Client: The target is uroporphyrin-III C-methyltransferase from Bacteroidales, possibly one domain of it.

Target sequence: MKIQIKIKRVYDEPSESDGLRVLVDKFWPRGVKKIDLPYDIWAKGIVPSDVLRQTFHKDIPTRFDEFAKQYAQELRKSEGFHSFIQDLKTRNTDTLTLLYASRFPKTNHALVLQKEIERVLK

Starting nanobody, numbered sequentially from its first residue: DVQLQESGGGLVQAGGSLRLSCAASGSFEIFQSSGWWRQAPGKEREFVARIWGKKIMWLADSVKGRFTISIDSAENTLALQMNRLKPEDTAVYYCFAIDDKDYWGQGTQVTVSS

Predicted structure:
Amino acid sequence: MKIQIKIKRVYDEPSESDGLRVLVDKFWPRGVKKIDLPYDIWAKGIVPSDVLRQTFHKDIPTRFDEFAKQYAQELRKSEGFHSFIQDLKTRNTDTLTLLYASRFPKTNHALVLQKEIERVLK
Amino acid sequence: DVQLQESGGGLVQAGGSLRLSCAASGSFEIFQSSGWWRQAPGKEREFVARIWGKKIMWLADSVKGRFTISIDSAENTLALQMNRLKPEDTAVYYCFAIDDKDYWGQGTQVTVSS
Repeated sequence: MKIQIKIKRVYDEPSESDGLRVLVDKFWPRGVKKIDLPYDIWAKGIVPSDVLRQTFHKDIPTRFDEFAKQYAQELRKSEGFHSFIQDLKTRNTDTLTLLYASRFPKTNHALVLQKEIERVLK
Repeated sequence: DVQLQESGGGLVQAGGSLRLSCAASGSFEIFQSSGWWRQAPGKEREFVARIWGKKIMWLADSVKGRFTISIDSAENTLALQMNRLKPEDTAVYYCFAIDDKDYWGQGTQVTVSS
């Protein structure tokens, strides 16, 4: 399966090239009305677990390497992630865009998801 | 399971208009998004238009200003109004809808003569 995996902030302009738009935050983004966000799937089953979020809280950007390792390991054991990948394989899309709210473009959980999805679909 | 059926295709002269419709089978719940793709012979499929709910609409640059996408709540159909058609718009047009699965129609032929 050849699919491009992109990430994009929910606040950035949508593009036709985004393909399947998947929200990967646990909570609805602040300041965005539901009617104003074009998303296709709210993938709550693949977001960081409550335990993992409690461990890192607001320290994800400063402890990103540690967070990324633990989140990736969590995803590899996750039924939610497995189900998401199986569902993705049934869909007719060339591009998936993970939507996230974090203001940190280089140290957010969507980057970890992107890599793990790419690894499994390779 | 939802089935989608397109209608409204046909032959039209360049500069003319057509309105495509897409109907869904069974009990209707509002799809998360729906839209239209097209495929000309020997080419890869091409995005045309997409709508989330009834408010957020997205059109390919090649059809922006000429095509309009909408949902007719009374008939529970997705529509594509195509104005100022060009020969380059000739293709099979497919309705799609996204929810828990991807749903695709069988396609309807649109042929634009010069």

Every structure and every outcome discussed here is computed by a prediction model, and none has been tested in the laboratory. The first mutation is D102F, in CDR3 of the binder. How does it compare with the starting design?

Consultant: It ranks far worse, so the starting design remains the incumbent. In that design, the binder's D102 forms a salt bridge with the target's R91, packs against it, and uses its side chain to hydrogen-bond to the backbone of N92 in the same target loop. With F102, the model no longer settles on a reliable placement, so there are no new contacts to interpret. A likely reason is charge: phenylalanine is aromatic but neutral, and cannot replace an acid facing an arginine.

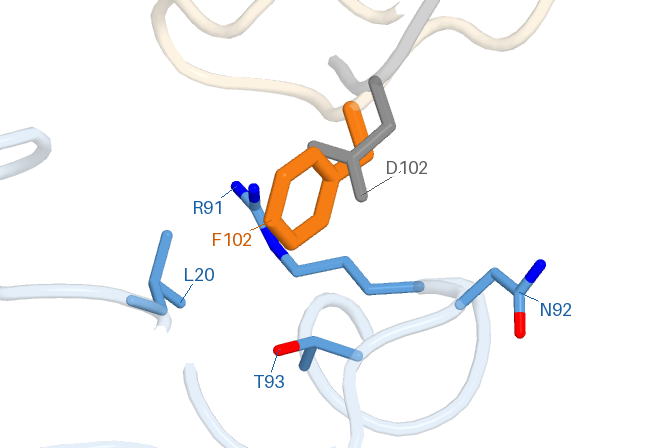
D102F in close-up, with the old side chain in gray, the new one in orange and target residues L20, R91, N92 and T93 in blue. Here and below, any dashes link polar atoms that lie close in one sampled model; the text goes by what most predictions agree on, which may be fewer bonds.

Client: Next is I98V, also in CDR3. What does trimming that side chain do?

Consultant: The variant ranks worse, and I98 stays. The isoleucine packs on two target residues, L20 in a strand and D40 in a loop. Valine keeps the contact with D40 but loses the one with L20. Elsewhere, the binder's W104 also stops packing on the target's N92. Valine is the smaller of two greasy side chains, so it probably fills the space beside L20 less well.

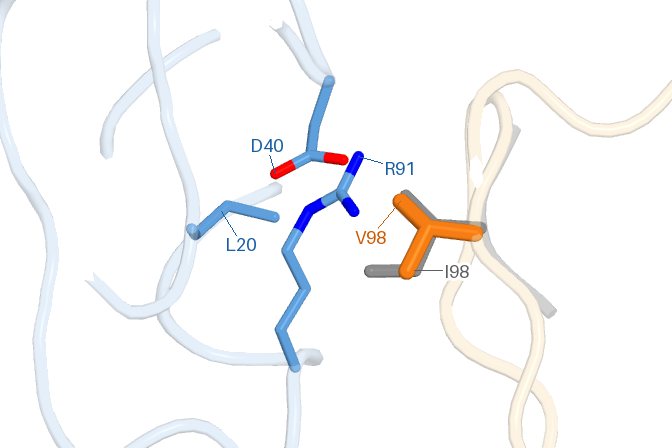
I98V in close-up, with target residues L20, D40 and R91.

Client: Back to position 102, this time with D102A. Does a small side chain fare differently there from a large aromatic one?

Consultant: No, the modelled interface again deteriorates badly, and the incumbent is unchanged. Alanine removes the same salt bridge to R91 and the same side-chain hydrogen bond to the backbone of N92, and once more the model finds no dependable placement. One replacement is bulky and the other tiny, yet both fail by a wide margin. What they share is the loss of the acid, which is the most plausible explanation for both results.

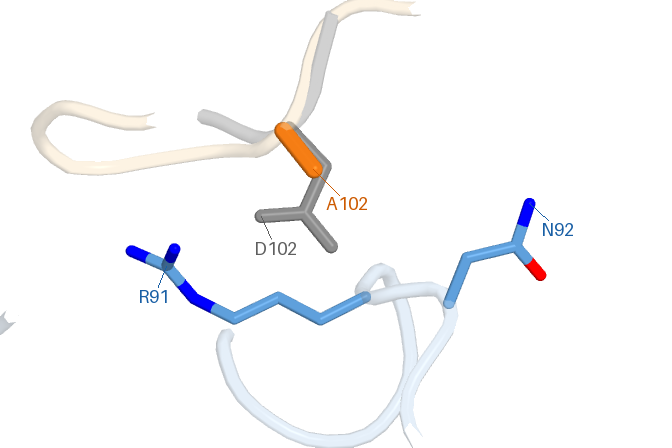
D102A laid onto the earlier design's pose, with target residues R91 and N92.

Client: K101I changes the neighbouring CDR3 residue from a charged side chain to a greasy one. What is the prediction?

Consultant: K101I is expected to be a weaker binder than the incumbent, so the lysine is kept. The contacts don't say why. K101 only grazes the target's R91, and I101 does the same, with no other contact gained or lost. Position 101 looks peripheral, but that doesn't make every substitution there free of cost.

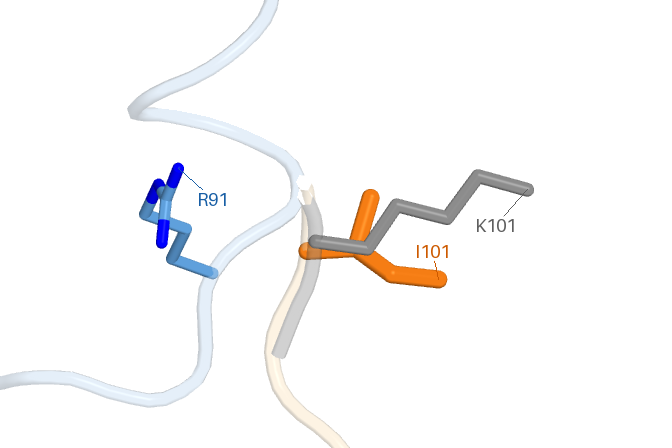
K101I in close-up, with target residue R91.

Client: What about R50T in CDR2, which swaps a long, positively charged side chain for a short, neutral one?

Consultant: That one ranks far worse, and R50 remains. The arginine makes a salt bridge with the target's D40, and its side chain also hydrogen-bonds to the backbone of G19. With threonine, the model cannot place the binder with any confidence. Threonine is polar, but it is uncharged and much shorter, so it probably can't stand in for either interaction. D40 carries a negative charge, and a positive partner suits it.

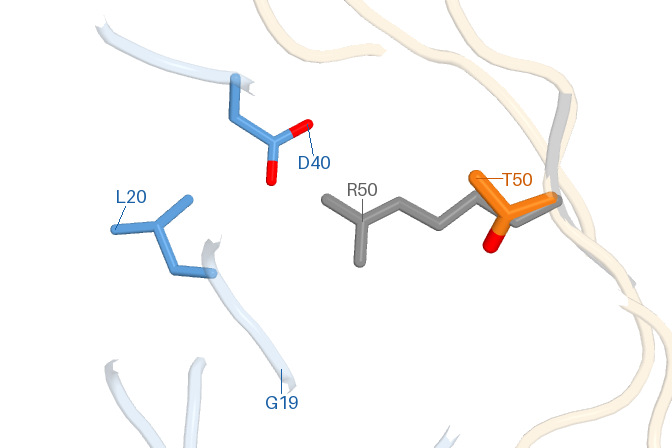
R50T laid onto the earlier design's pose, with target residues G19, L20 and D40.

Client: Now W58F, also in CDR2, where one aromatic side chain replaces another. How does it rank?

Consultant: It ranks better and becomes the new incumbent, so F58 is carried forward. W58 packs on the target's P14, S15, E16 and R21. F58 keeps the first three, which lie in one loop, and gives up R21, a strand residue. The binder's W52 then packs on R21 instead, so that part of the target is still covered. The smaller ring may simply fit this loop more comfortably while leaving room for W52.

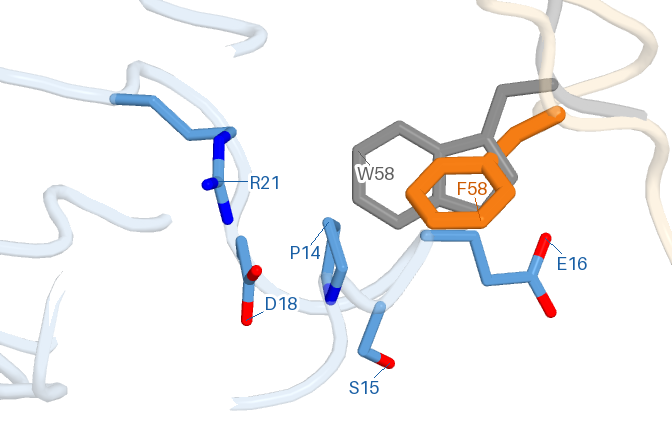
W58F in close-up, with target residues P14, S15, E16, D18 and R21.

Client: With F58 in place, D102F can be tried in a new context. Does the phenylalanine behave differently?

Consultant: Its contacts do, but its ranking doesn't: it is still far worse than the incumbent, and D102 stays. This time F102 has a modelled position, packing on the target's L20 and R91. The salt bridge to R91 and the hydrogen bond to the backbone of N92 are gone, however, and the neighbouring D99 loses its own backbone hydrogen bond to R91. Greasy contact with L20 apparently doesn't make up for the missing charge.

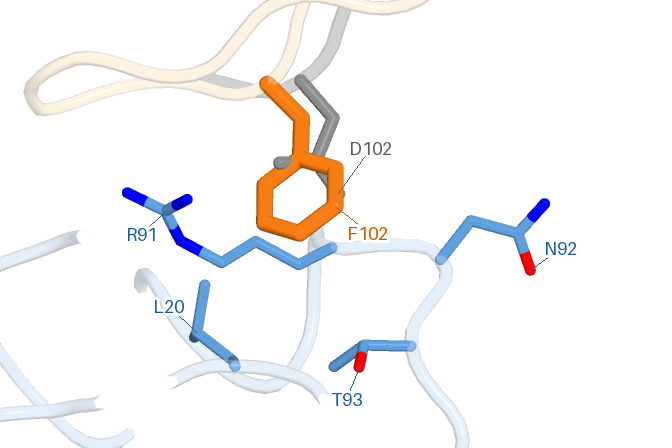
D102F on the design carrying F58, with target residues L20, R91, N92 and T93.

Client: S34M is in CDR1 and replaces a small polar residue with a longer, greasy one. What does it do?

Consultant: The two designs rank about level, so the incumbent keeps S34. Neither the serine nor the methionine has a lasting contact with the target. There are changes further away: the binder's K55 now packs on the target's I35, and the backbone of D61 hydrogen-bonds to E16. Those additions bring no predicted gain, a reminder that a longer contact list doesn't guarantee a better ranking.

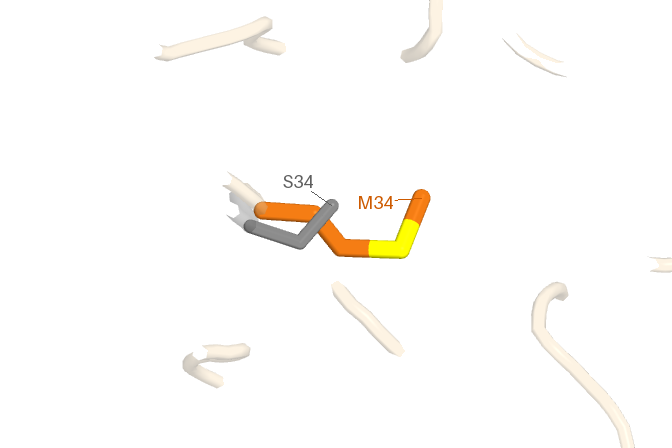
S34M on the design carrying F58, with no target residue close enough to be drawn.

Client: G53N gives a CDR2 position a side chain where it had none. How does the variant compare?

Consultant: The modelled interface improves, and N53 joins F58 in the new incumbent. G53 has no steady contact with the target. N53 packs on I35, and its side chain hydrogen-bonds to the backbone of I35 and of L37, around the end of a target helix. Nearby, A60 begins to pack on E16, and the backbone of D61 hydrogen-bonds to the same residue. Asparagine's polar side chain probably helps because it can pair with exposed backbone that glycine, lacking a side chain, cannot reach.

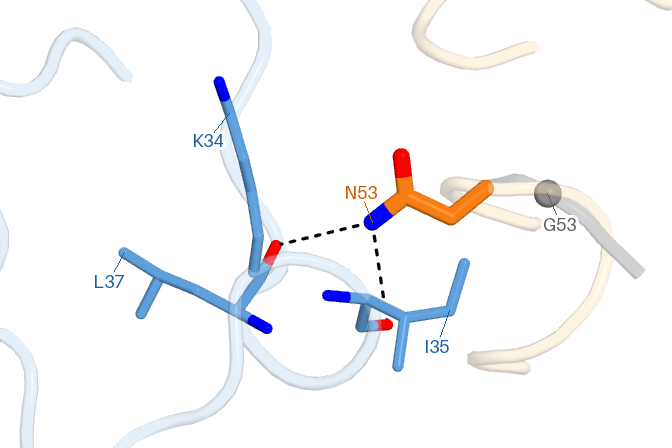
G53N in close-up, with target residues K34, I35 and L37.

Client: I56V trims another CDR2 isoleucine. Is it as sensitive as I98?

Consultant: Apparently not: the variant ranks about the same as the incumbent, which keeps I56. The isoleucine packs on the target's D36, L37 and P38, while valine retains D36 and P38 but loses L37. Both side chains are greasy and branched, so valine seems to preserve enough of the packing here. Losing one contact need not change the ranking.

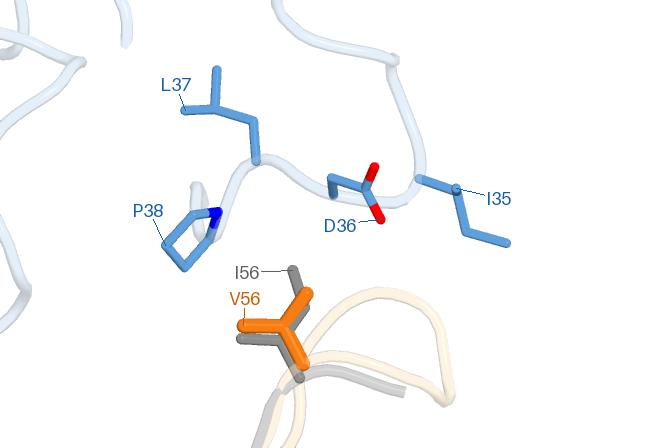
I56V in close-up, with target residues I35, D36, L37 and P38.

Client: D100G removes a CDR3 side chain altogether. What follows?

Consultant: The variant ranks worse, so D100 stays. The listed contact at this position survives, because the hydrogen bond to the target's R91 comes from the binder's backbone, which glycine also has. The one recorded loss is elsewhere, where A60 no longer packs on E16. The contacts therefore give only a partial account. One possibility is that the aspartate's negative charge is favourable near the positively charged R91, even without a listed salt bridge.

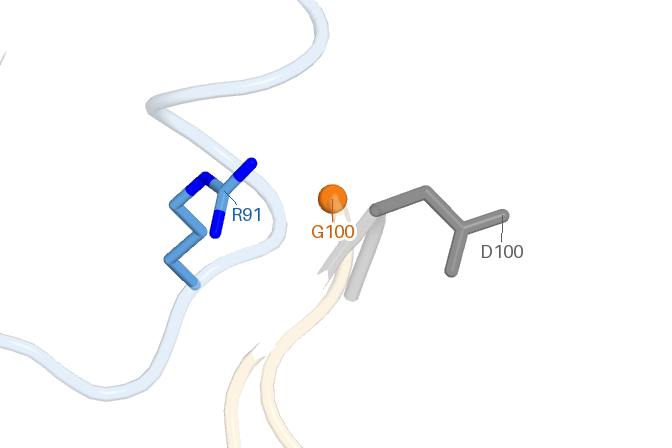
D100G in close-up, with target residue R91.

Client: Q32N, in CDR1, keeps the same chemical group on a shorter side chain. Is that enough?

Consultant: No, this variant is expected to be a much weaker binder, and Q32 is retained. The glutamine packs on the target's Y39 and D40, and its side chain hydrogen-bonds to the backbone of Y39. Asparagine shifts that hydrogen bond to the backbone of D40 and loses Y39 entirely. Contacts also disappear in CDR2 and beside it: N53 and I56 both let go of L37, and A60 of E16. The shorter reach is the likely root of the problem, since the polar group itself is unchanged.

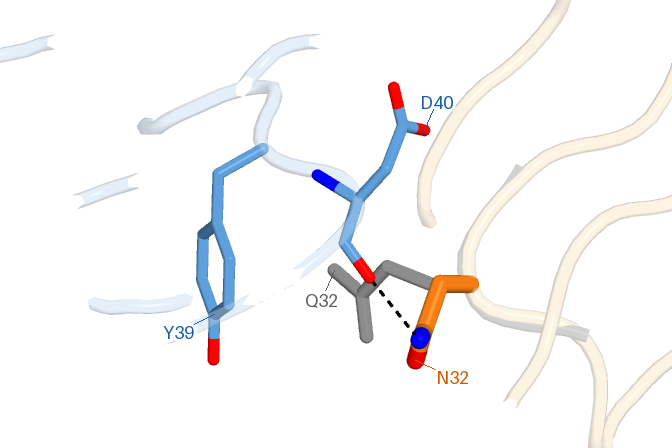
Q32N in close-up, with target residues Y39 and D40.

Client: D102F now comes up against the incumbent carrying both F58 and N53. Does the added CDR2 contact change the picture?

Consultant: It doesn't rescue the mutation, which again ranks far worse, leaving D102 in place. F102 packs on R91 but has neither the salt bridge to it nor the hydrogen bond to the backbone of N92, and A60 loses its contact with E16. Across three backgrounds, phenylalanine never recovers what the acid provides, which fits the idea that R91 needs a negatively charged partner.

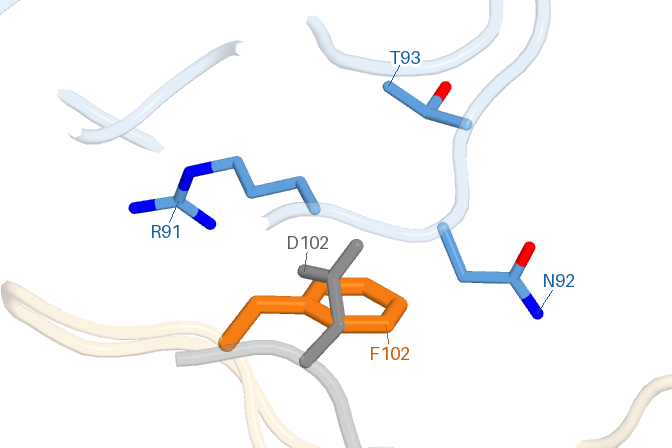
D102F on the design carrying F58 and N53, with target residues R91, N92 and T93.

Client: N53S replaces the asparagine with a smaller polar residue. Can serine do the same job?

Consultant: Not according to the model: the variant ranks worse, and N53 stays. Serine still packs on the target's I35, but both side-chain hydrogen bonds, to the backbone of I35 and of L37, are lost. A60 also gives up E16. Serine is polar too, so its shorter side chain is the probable limitation.

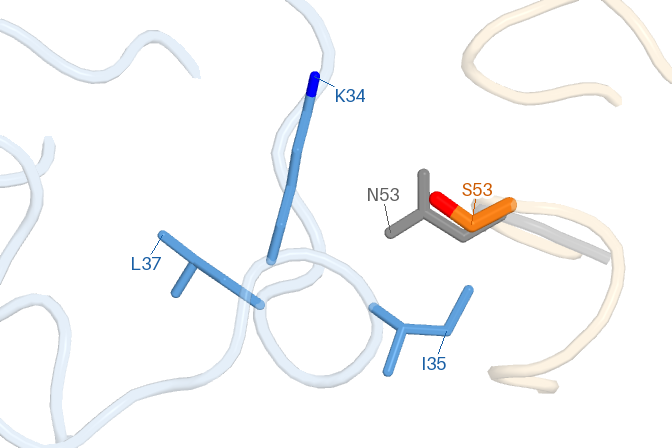
N53S in close-up, with target residues K34, I35 and L37.

Client: F58Y adds a hydroxyl group to the ring at position 58. What does that do?

Consultant: The modelled interface deteriorates, so F58 is kept. Y58 packs on the same three target residues, P14, S15 and E16. The differences lie close by in the binder, where A60 loses its packing on E16 and D61 its backbone hydrogen bond to that residue. The added size and polarity of the hydroxyl may disturb this edge of the interface. Tryptophan, which is also larger than phenylalanine, ranked lower here as well.

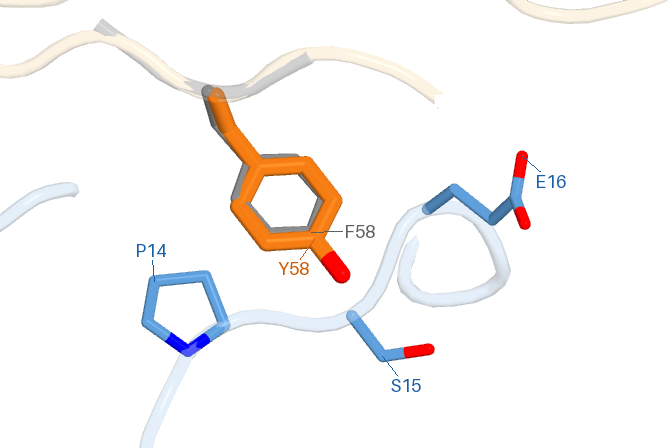
F58Y in close-up, with target residues P14, S15 and E16.

Client: I56V made little difference. What about I56G, which removes the side chain completely?

Consultant: This is a far more damaging change: the variant ranks far worse, and I56 remains. Packing on D36, L37 and P38 vanishes, leaving G56 with only a glancing approach to I35. The neighbouring N53 also loses its packing on I35 and its hydrogen bonds to the backbone of I35 and L37. Valine was tolerated and glycine is not, so the position seems to need a greasy side chain, though not specifically isoleucine.

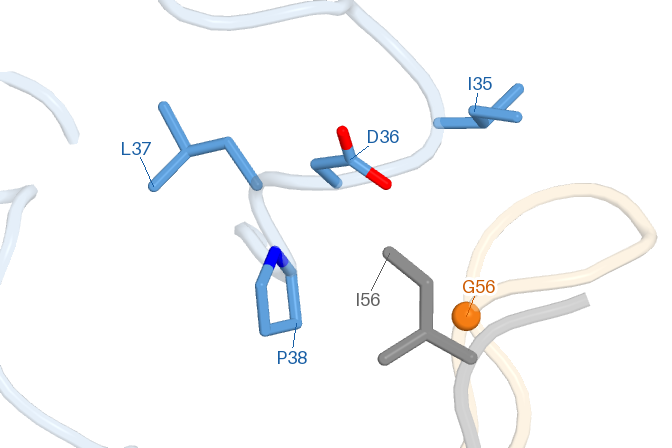
I56G in close-up, with target residues I35, D36, L37 and P38.

Client: S34M returns, now with N53 present alongside F58. Is the result still level?

Consultant: No, it now ranks better, and M34 is carried forward. The contacts don't explain the gain. Methionine still has no steady contact with the target, and the only recorded change is a loss, A60 packing on E16. Any benefit may be indirect, through the binder's own structure, but that is a guess. The same mutation made no real difference before N53 was present, so its value may depend on context.

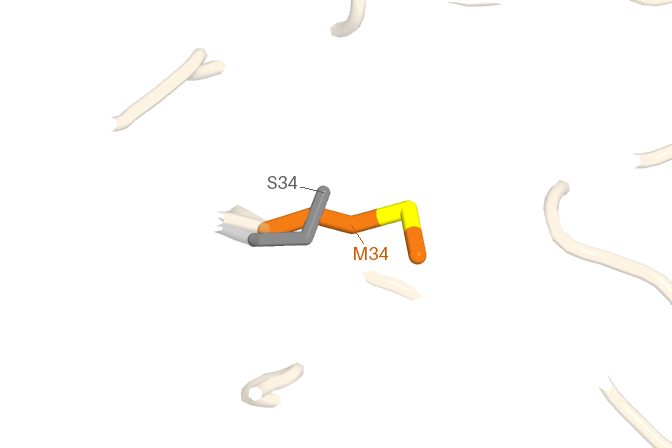
S34M on the design carrying F58 and N53, with no target residue close enough to be drawn.

Client: Which design finishes as the overall best, and how does it compare with the start?

Consultant: The last incumbent does, with S34M/G53N/W58F, and it ranks far better than the starting design.

Final sequence: DVQLQESGGGLVQAGGSLRLSCAASGSFEIFQSMGWWRQAPGKEREFVARIWNKKIMFLADSVKGRFTISIDSAENTLALQMNRLKPEDTAVYYCFAIDDKDYWGQGTQVTVSS

Its modelled interface is confident. N53 now hydrogen-bonds to the backbone of the target's K34 as well as I35 and L37, and W52 packs on P14, R21, P38 and Y39. The salt bridges from R50 to D40, K55 to D36 and D102 to R91 are all present.

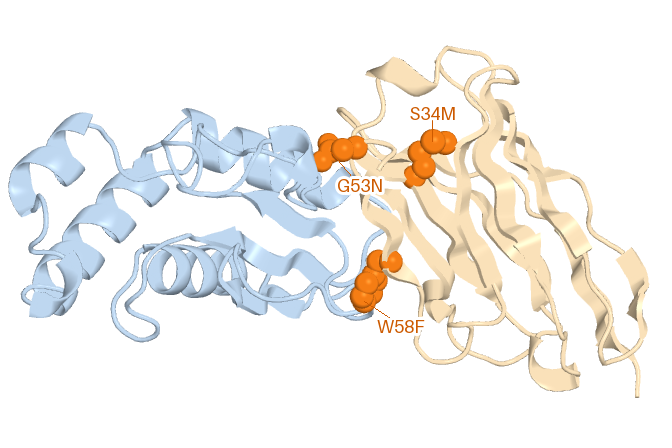
The whole final complex, with the target in pale blue, the binder in pale orange and the side chains changed from the start as orange spheres.

Client: So what does this target want from a binder?

Consultant: The predictions favor matching its charges first. R91 calls for an acid at binder position 102, where both phenylalanine and alanine fail badly. D40 calls for a positive charge at position 50, although threonine is the only alternative tried. D100 is also worth keeping over glycine, for less certain reasons.

The stretch from K34 to P38 favors a mix of polar and greasy side chains. At position 53, asparagine outranks both glycine and serine, apparently because it can reach exposed backbone. At 56, isoleucine or valine serves, but glycine is to be avoided. Beside it, Y39 and D40 favor the longer glutamine at 32 over asparagine.

For the P14 to E16 loop, a plain phenylalanine at 58 is preferred to tryptophan or tyrosine. Near L20, isoleucine at 98 is preferred to valine.

Two positions come with more doubt. K101 ranks above isoleucine without a visible reason, and M34 helps only once N53 is present, without touching the target. The binder's S33, R45, F47, W52, K55 and W104 also contribute contacts, but none was varied, so their importance remains an open question.